The target is a DsrE family protein from Archaea, or possibly one domain of it: MCGKLLVVILSGDDQYKVQWGLRLALNSYRHPYGEKLVDDVKVLLFGLGCSIVNPKMPYYEKFKERINALTDASVEVATCVSIVKQINLEEESKVLGIKLVHASVYTSQCVSEGYTIMTF

The starting binder is a 116-residue nanobody: QVQLVESGGGLVRTGGSLRLSCAASGSLSGPFQRKWYRQAPGLQREWIATIMPEGRAGYASSVEGRFTGSRENEETVYLYLNNLEPEDTAVYYCEVHDNYPGRDYWGQGTQVTVSS

Predicted complex (target, then binder):
């Protein structure tokens, strides 16, 4: 029993934090060290992190590749529906298979289910 | 060896329905996202749906409410096309992105033609 992790990407303007946060999420769930390091991982894009799906973003192709790797591994990636509607990235989020959620409800549910939260 | 095969296209009247299938073989079969695109003559390929490994689906606004995606298993997903209109006439493609080796795989497409 290894616990559960919620990785929150807040710093969408910092490509290193974004990429390392997404990489940590994947590697914590499964990957080169062998089997799973934790029982479940979820990723939430919030604040400026919601903007990483913008195709005009510097490093967008790297962000897309990281998100695809997460979803291929069955790691849930979610984003704040209110923010993506305000910045007109709702469809870009859906194209990538990202779940649209109300961030306060989503994080509260993760807390109640015993997720440890890390922010990037 | 590895393939995506779309099927189920055909000729239908306005208001009609079709079910498209996408079958993946080999390393493309698995718990991966399956995406549907379409391309009408003279237009660029348009994303229409993403079906997640667990079955949840997201849709382009142009088809939301009319089209429904579902996953049968790791090999096969469906796209149900309802209330079809002439502007839905296109070749419909299935796509998988495989991060290892970092490649998009496309099927050959299935033609959907909606007559008025």
């Amino acid at each position: 029993m290894c616990g559960k992790l919620l990785v929150v990407i807040l710093s969408g303007d910092d490509q290193y934090k974004v990429q390392w946060g997404l990489r940590l999420a994947l590697n914590s769930y499964r990957h080169p060290y062998g089997e799973k390091l934790v029982d479940d991982v979820k990723v939430l894009l919030f604040g400026l992190g919601c903007s990483i799906v913008n195709p005009k973003m510097p490093y967008y192709e790297k962000f897309k590749e990281r998100i695809n790797a997460l979803t291929d591994a069955s790691v849930e990636v979610a984003t704040c529906v209110s923010i993506v509607k305000q910045i007109n990235l709702e469809e870009e989020s859906k194209v990538l298979g990202i779940k649209l959620v109300h961030a306060s409800v989503y994080t509260s549910q993760c807390v109640s289910e015993g997720y440890t939260i890390m922010t990037f | 060896q590895v393939q995506l095969v779309e099927s189920g296209g055909g000729l239908v009247r306005t208001g009609g329905s079709l079910r498209l299938s996408c079958a993946a073989s080999g390393s493309l079969s698995g718990p991966f996202q399956r995406k549907w695109y379409r391309q009408a003559p003279g237009l660029q390929r348009e994303w229409i749906a993403t079906i997640m490994p667990e079955g949840r689906a997201g849709y382009a606004s142009s088809v939301e409410g009319r089209f429904t995606g579902s996953r049968e298993n790791e090999e096969t997903v469906y796209l149900y096309l309802n209330n079809l209109e002439p502007e839905d006439t296109a070749v419909y493609y299935c796509e998988v992105h495989d991060n290892y080796p970092g490649r998009d795989y496309w099927g050959q497409g299935t033609q959907v033609t909606v007559s008025s």

The site spans two helical stretches of the target, around Glu65 to Asp72 and Glu91 to Leu96, and continues through a loop at Gly97 to Lys99 on a strand. The nanobody meets it with all three binding loops (CDRs) and framework residues Trp47 and Glu64, the latter forming a salt bridge with target Lys94.

Numbering runs sequentially along each chain, with no antibody scheme, and substitutions are always in the binder. Each variant is compared with the parent, the best design so far. All structures and binding effects here are computed predictions, not experimental findings.

## Positions 50 and 59

Q: Thr50 hydrogen-bonds to the target's Val95 backbone, and Tyr59 grazes target Lys94. Is changing threonine 50 to tyrosine and tyrosine 59 to leucine better, worse or the same for binding?

A: Far worse, by prediction. No reliable pose emerges. A tyrosine ring may be too bulky to replace a threonine so near the target's backbone.

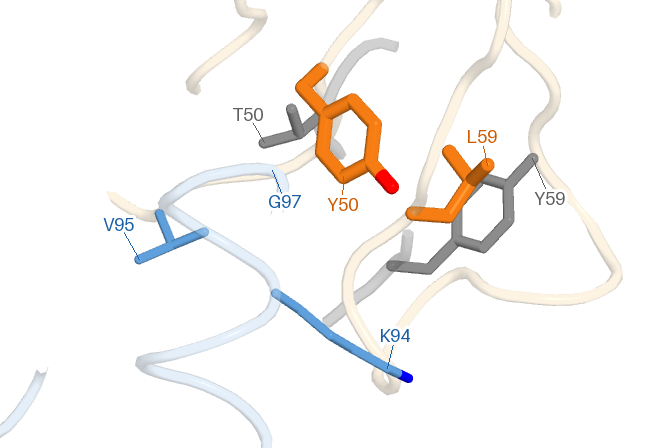
Threonine 50 to tyrosine and tyrosine 59 to leucine, with old side chains gray, new ones orange, and target Lys94, Val95 and Gly97 blue. Only one of the repeated predictions is pictured each time, with dashes for its possible hydrogen bonds; some don't hold up in repeat predictions, and the text doesn't count them.

## Positions 31 and 32

Q: In CDR1, Pro31 brushes target Asp72 and Phe32 rests against it. Is proline 31 to glutamate with phenylalanine 32 to isoleucine harmful or helpful?

A: Very harmful, the prediction suggests. The binder's placement becomes uncertain, perhaps through charge repulsion or loss of the ring.

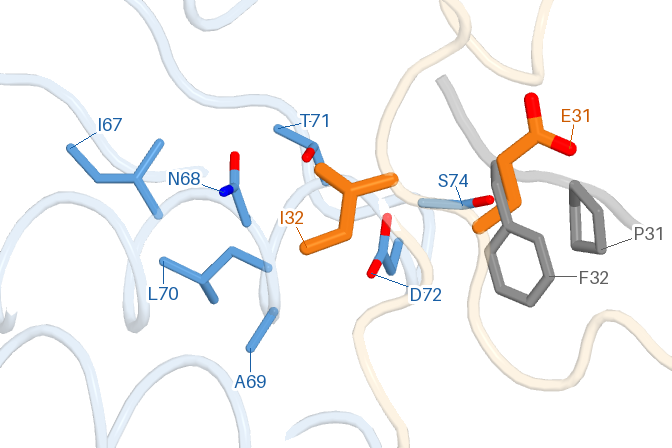
Proline 31 to glutamate and phenylalanine 32 to isoleucine, overlaid on the parent's pose near target Thr71 and Asp72.

## Positions 32 and 52

Q: Phe32 leans on target Asp72, and Met52 on target Thr71 and Gly97. Would phenylalanine 32 to histidine with methionine 52 to phenylalanine change binding?

A: Yes, predicted binding is far weaker. With no dependable pose, we can only guess that a rigid ring fits poorly in place of flexible methionine, or that histidine packs less well.

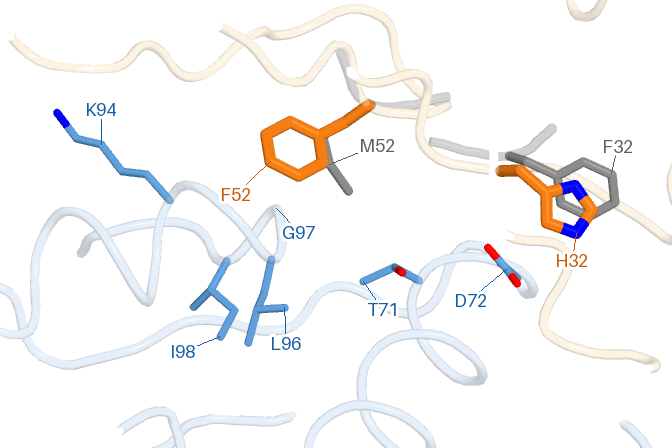
Phenylalanine 32 to histidine and methionine 52 to phenylalanine, overlaid on the parent's pose near target Thr71, Asp72 and Gly97.

## Positions 31 and 100

Q: Pro31 skims target Asp72, while Tyr100 in CDR3 has no consistent contact. Does proline 31 to valine with tyrosine 100 to isoleucine make a weaker or stronger partner?

A: Much weaker, as modelled. The pose is unresolved, and the sparse original contacts don't explain the loss.

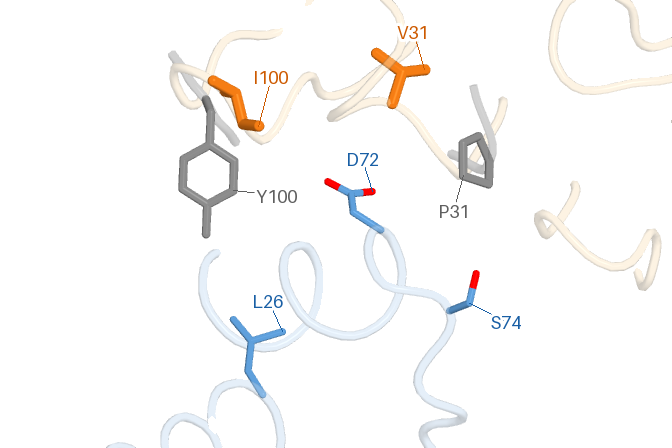
Proline 31 to valine and tyrosine 100 to isoleucine, overlaid on the parent's pose with target Leu26, Asp72 and Ser74.

## Positions 53 and 56

Q: In CDR2, Pro53 grazes target Thr71 and Ser74, while Arg56 hydrogen-bonds to the target's Gly97 backbone and lies against its Lys99. Is proline 53 to arginine with arginine 56 to tryptophan better, worse or the same?

A: Worse, by prediction. The new contacts are uncertain, but tryptophan may lack arginine's flexible reach.

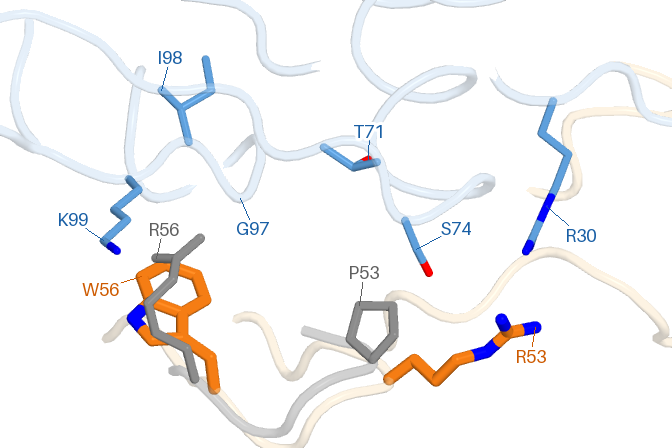
Proline 53 to arginine and arginine 56 to tryptophan, with target Thr71, Ser74, Gly97 and Lys99.

## Positions 50 and 56

Q: Thr50 and Arg56 bond to the target's backbone at Val95 and Gly97, respectively. Is threonine 50 to valine with arginine 56 to asparagine harmful or helpful?

A: Very harmful, in the model, which cannot place the binder reliably. Valine lacks a hydroxyl and asparagine is short, so both bonds may be lost.

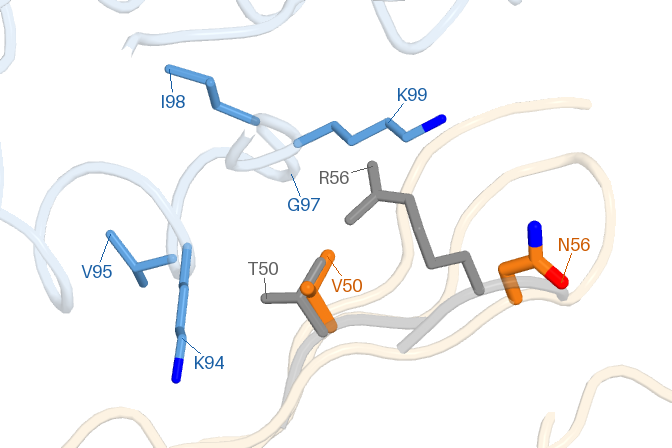
Threonine 50 to valine and arginine 56 to asparagine, with target Val95, Gly97 and Lys99.

## Positions 56 and 100

Q: Arg56 reaches target Gly97 and Lys99, whereas Tyr100 has no regular partner. Would arginine 56 to asparagine with tyrosine 100 to phenylalanine alter binding?

A: Yes, it is predicted to be far weaker, with no clear pose. Losing the arginine is the likelier cause, though it isn't tested alone.

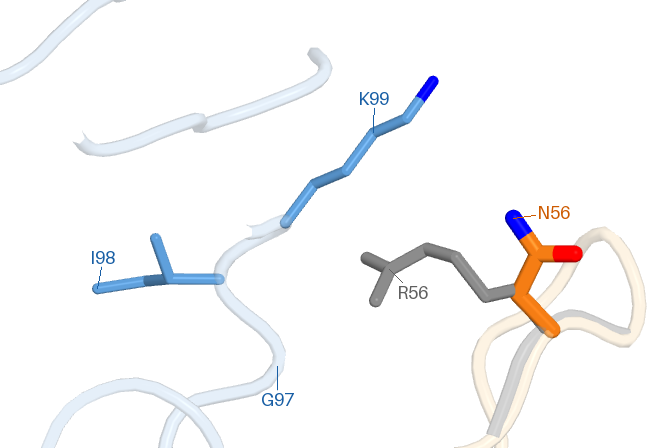
Arginine 56 to asparagine, overlaid on the parent's pose beside target Gly97, Ile98 and Lys99.

## Positions 58 and 59

Q: In CDR2, Gly58 makes no lasting contact and Tyr59 just reaches target Lys94. Does glycine 58 to asparagine with tyrosine 59 to serine make a weaker or stronger partner?

A: Far stronger, the model suggests, and this variant becomes the parent. Asn58 hydrogen-bonds to the backbone of target Lys94 and Ile98 and nestles against that lysine, while Ser59 bonds to it through its own backbone. Asparagine's amide can both donate and accept hydrogen bonds, which probably suits this exposed target backbone.

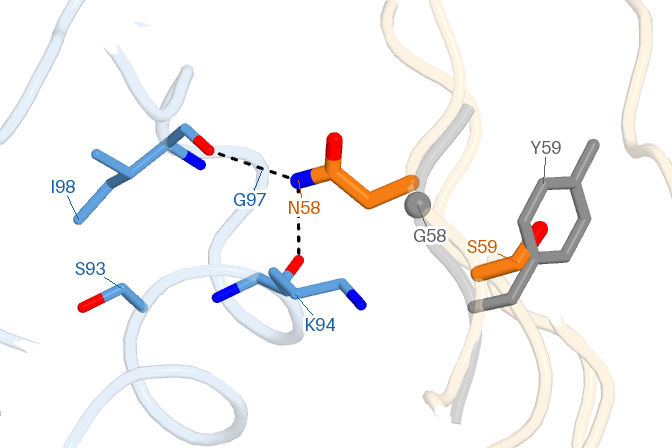
Glycine 58 to asparagine and tyrosine 59 to serine, with target Lys94 and Ile98.

## Positions 58 and 59 again

Q: Asn58 bridges target Lys94 and Ile98, and Ser59's backbone bonds to the lysine. Is asparagine 58 to threonine with serine 59 to proline better, worse or the same?

A: Far worse, as computed. Both positions lose their hydrogen bonds, plausibly because threonine lacks the amide and proline constrains the backbone. Binder Arg56 also slips off target Lys99. New contacts from binder Pro53 to target Asp72 and binder Ser61 to target Lys94 apparently don't compensate.

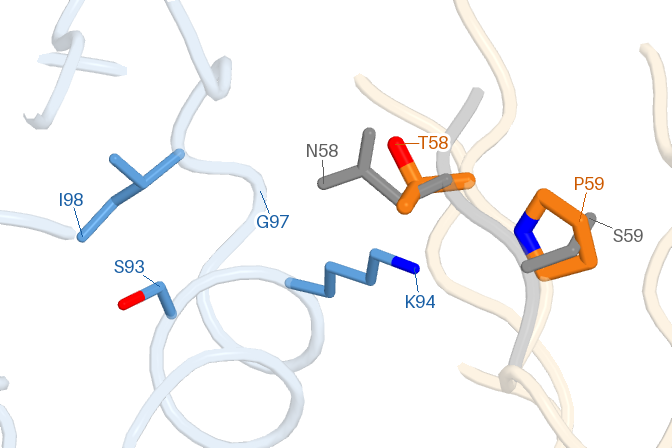
Asparagine 58 to threonine and serine 59 to proline, with target Lys94 and Ile98.

## Positions 53 and 59

Q: Pro53 brushes target Thr71 and Ser74, and Ser59's backbone holds target Lys94. Is proline 53 to aspartate with serine 59 to aspartate harmful or helpful?

A: Harmful, by prediction. Asp53 gains a hydrogen bond to target Ser74 and Asp59 keeps the backbone bond, but binder Glu64 loses its salt bridge, which may outweigh the gain.

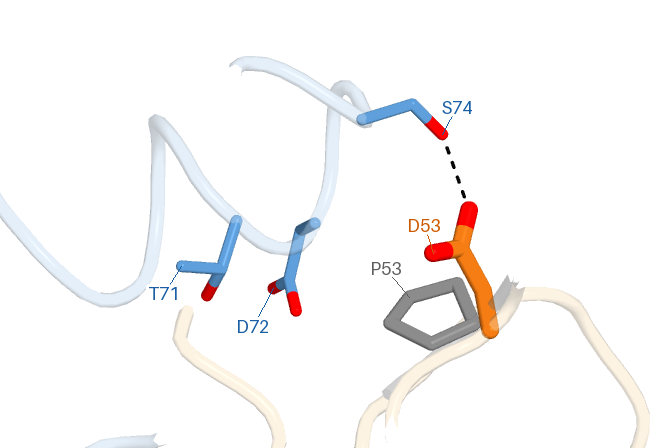
Proline 53 to aspartate, with target Thr71, Asp72 and Ser74.

## Positions 31 and 59

Q: Pro31 lightly touches target Asp72, and Ser59's backbone bonds to target Lys94. Would proline 31 to threonine with serine 59 to glutamate change binding?

A: Yes, predicted binding is stronger, and both substitutions join the parent. Thr31 and Glu59 make the same contacts as their predecessors, so these don't explain the gain. Longer-range attraction between glutamate and target Lys94 is one possibility.

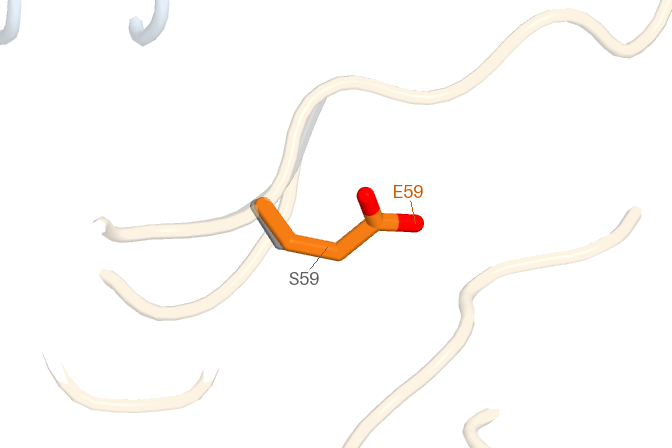
Serine 59 to glutamate, with no target residue close enough to draw.

## Positions 31 and 58

Q: Thr31 skims target Asp72, while Asn58 bonds to target Lys94 and Ile98. Does threonine 31 to asparagine with asparagine 58 to serine make a weaker or stronger partner?

A: Much weaker, as modelled. Asn31 keeps the light touch. Ser58 still rests on target Lys94 but makes neither backbone bond, probably because it is too short.

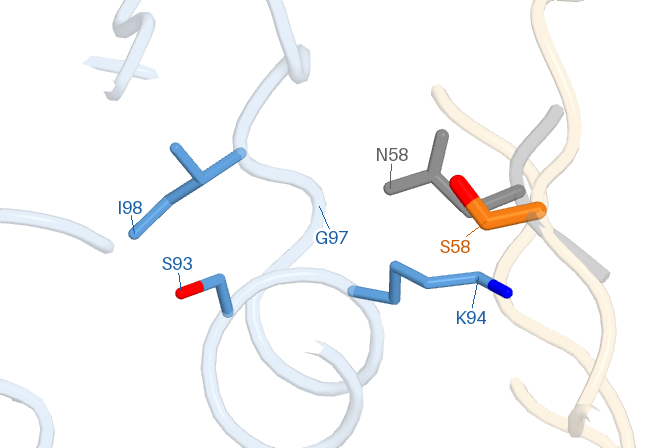
Asparagine 58 to serine, with target Lys94 and Ile98.

## Positions 53 and 56 again

Q: Pro53 grazes target Thr71 and Ser74, and Arg56 engages target Gly97 and Lys99. Is proline 53 to serine with arginine 56 to isoleucine better, worse or the same?

A: Far worse, by prediction. Ser53 hydrogen-bonds to the target's Ser74 and Thr71 backbone, but Ile56 loses steady contact. Binder Met52 also leaves target Thr71, and binder Glu64's salt bridge breaks. The losses seem to dominate.

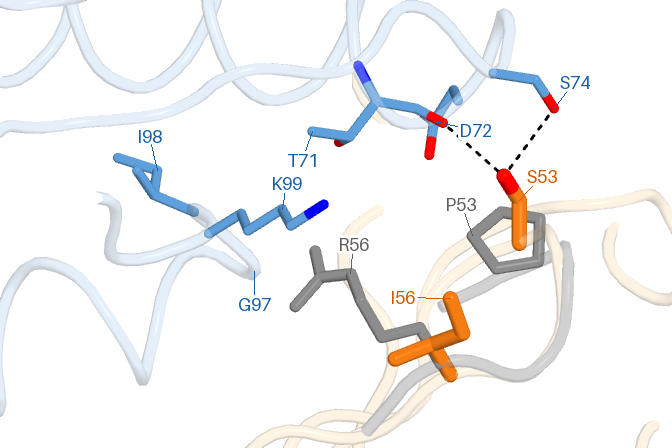
Proline 53 to serine and arginine 56 to isoleucine, with target Thr71, Ser74, Gly97 and Lys99.

## Positions 56 and 100 again

Q: Arg56 holds target Gly97 and Lys99, and in this parent Tyr100 brushes target Ala69. Is arginine 56 to glutamine with tyrosine 100 to serine harmful or helpful?

A: Harmful, the model suggests. Neither new residue keeps a consistent contact. Glutamine can donate hydrogen bonds but probably falls short of the target's loop.

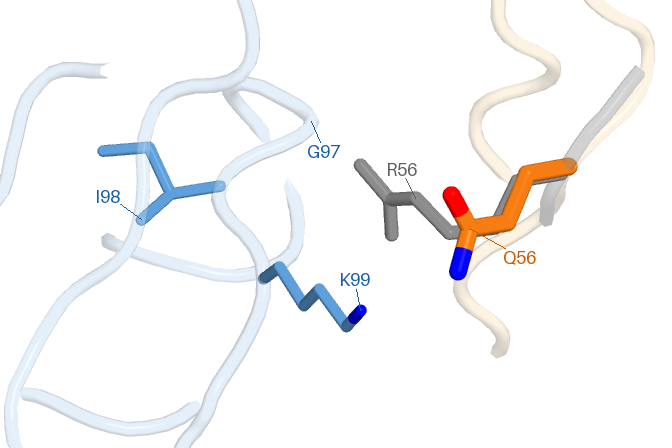
Arginine 56 to glutamine, with target Gly97, Ile98 and Lys99.

## Positions 32 and 56

Q: Phe32 lies against target Asp72, and Arg56 meets target Gly97 and Lys99. Would phenylalanine 32 to alanine with arginine 56 to lysine alter binding?

A: Yes, it is predicted to weaken. Ala32 hardly reaches target Asp72, although binder Pro53 now packs there. Lys56 finds no stable partner, and binder Glu64's salt bridge goes. Positive charge alone seems unable to preserve arginine's contacts.

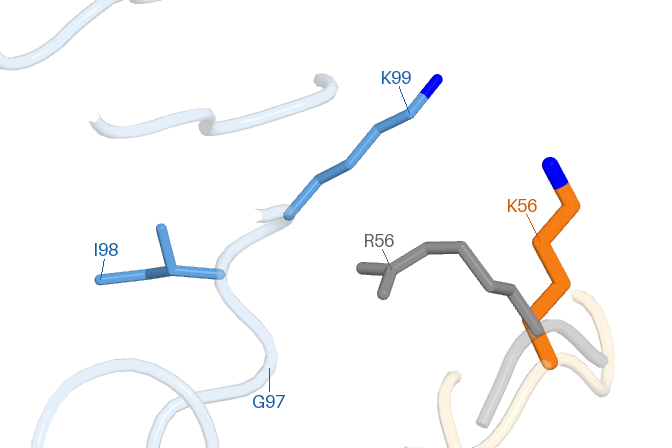
Arginine 56 to lysine, with target Gly97, Ile98 and Lys99.

## Positions 59 and 99

Q: Glu59's backbone bonds to target Lys94, and Asn99 in CDR3 bonds to the target's Glu65 backbone. Does glutamate 59 to aspartate with asparagine 99 to glutamate make a weaker or stronger partner?

A: Far weaker, as computed. Asp59 keeps its bond, but Glu99 loses the backbone bond and sits near target Asp72, where like charges probably repel. Binder Ser61 gains a hydrogen bond to target Glu91, while binder Glu64 loses its salt bridge.

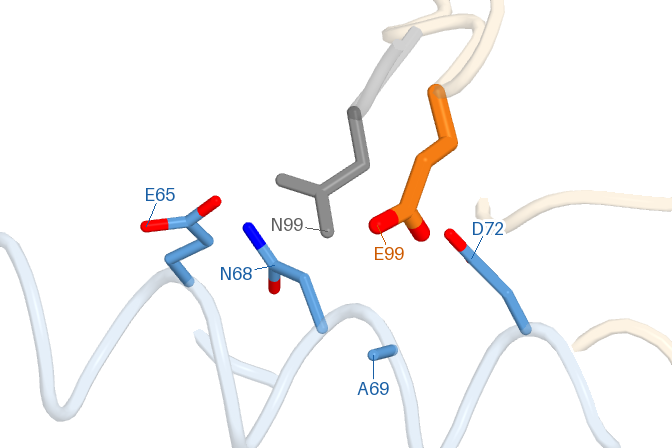
Asparagine 99 to glutamate, with target Glu65, Asn68 and Asp72.

## Positions 35 and 50

Q: In this parent, Lys35 rests on target Val95, and Thr50 bonds to that residue's backbone. Is lysine 35 to tyrosine with threonine 50 to histidine better, worse or the same?

A: Far worse, by prediction, with no trustworthy pose. Two rings may overcrowd the space around target Val95.

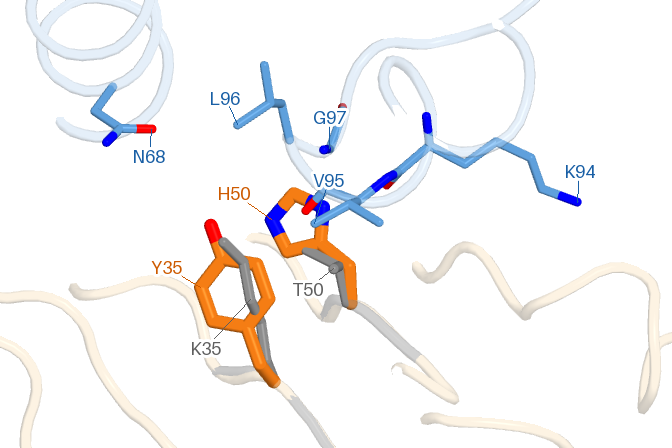
Lysine 35 to tyrosine and threonine 50 to histidine, overlaid on the parent's pose near target Lys94, Val95 and Leu96.

## Positions 56 and 58

Q: Arg56 bonds to the target's backbone at Gly97, and Asn58 at Lys94 and Ile98. Is arginine 56 to glutamate with asparagine 58 to glutamate harmful or helpful?

A: Very harmful, in the model, and the binder's position is left in doubt. A likely reason is that charged glutamate side chains cannot donate hydrogen bonds to backbone carbonyls.

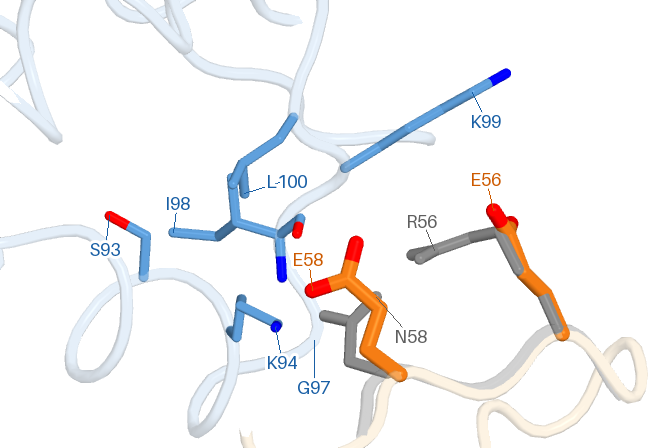
Arginine 56 and asparagine 58, each to glutamate, overlaid on the parent's pose near target Lys94, Gly97 and Ile98.

## What this target wants

The best design is the variant that changes proline 31 to threonine and serine 59 to glutamate: QVQLVESGGGLVRTGGSLRLSCAASGSLSGTFQRKWYRQAPGLQREWIATIMPEGRANEASSVEGRFTGSRENEETVYLYLNNLEPEDTAVYYCEVHDNYPGRDYWGQGTQVTVSS

It differs from the start at Thr31, Asn58 and Glu59, and is predicted to bind far better, through a confidently modelled interface.

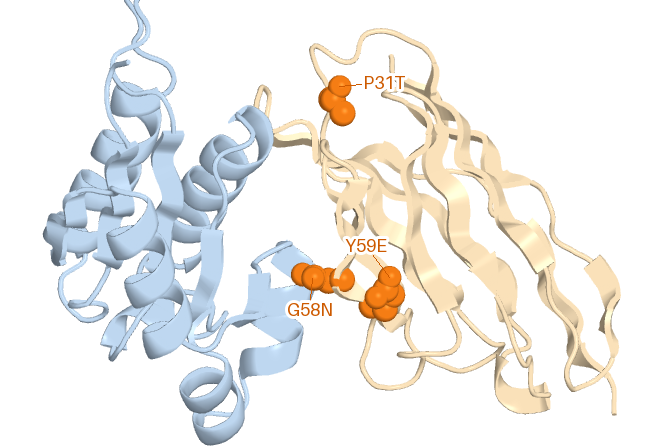
The final complex, with the target pale blue, the binder pale orange, and the changed side chains Thr31, Asn58 and Glu59 as orange spheres.

The predictions favor a CDR2 that hydrogen-bonds to the target's backbone from Lys94 to Ile98. That means a small hydroxyl side chain at binder position 50, arginine's long reach at 56 and asparagine's amide at 58. Every variant replacing one of these fares worse, although substitutions always come in pairs, so individual roles remain inferences. Position 59 bonds through its backbone, and serine and glutamate both appear in improved designs.

Around this core, the best design keeps packing from binder Phe32, Lys35, Trp47 and Met52, hydrogen bonds from binder Gln33 and Asn99, and binder Glu64's salt bridge to target Lys94. Positions 33, 47 and 64 are never varied, so their preferences are unknown.

The predictions argue against rings at binder position 50, proline at 59, replacing the phenylalanine at 32, and acidic side chains near target Asp72. They also disfavor gaining hydrogen bonds at position 53 when established contacts are lost in exchange.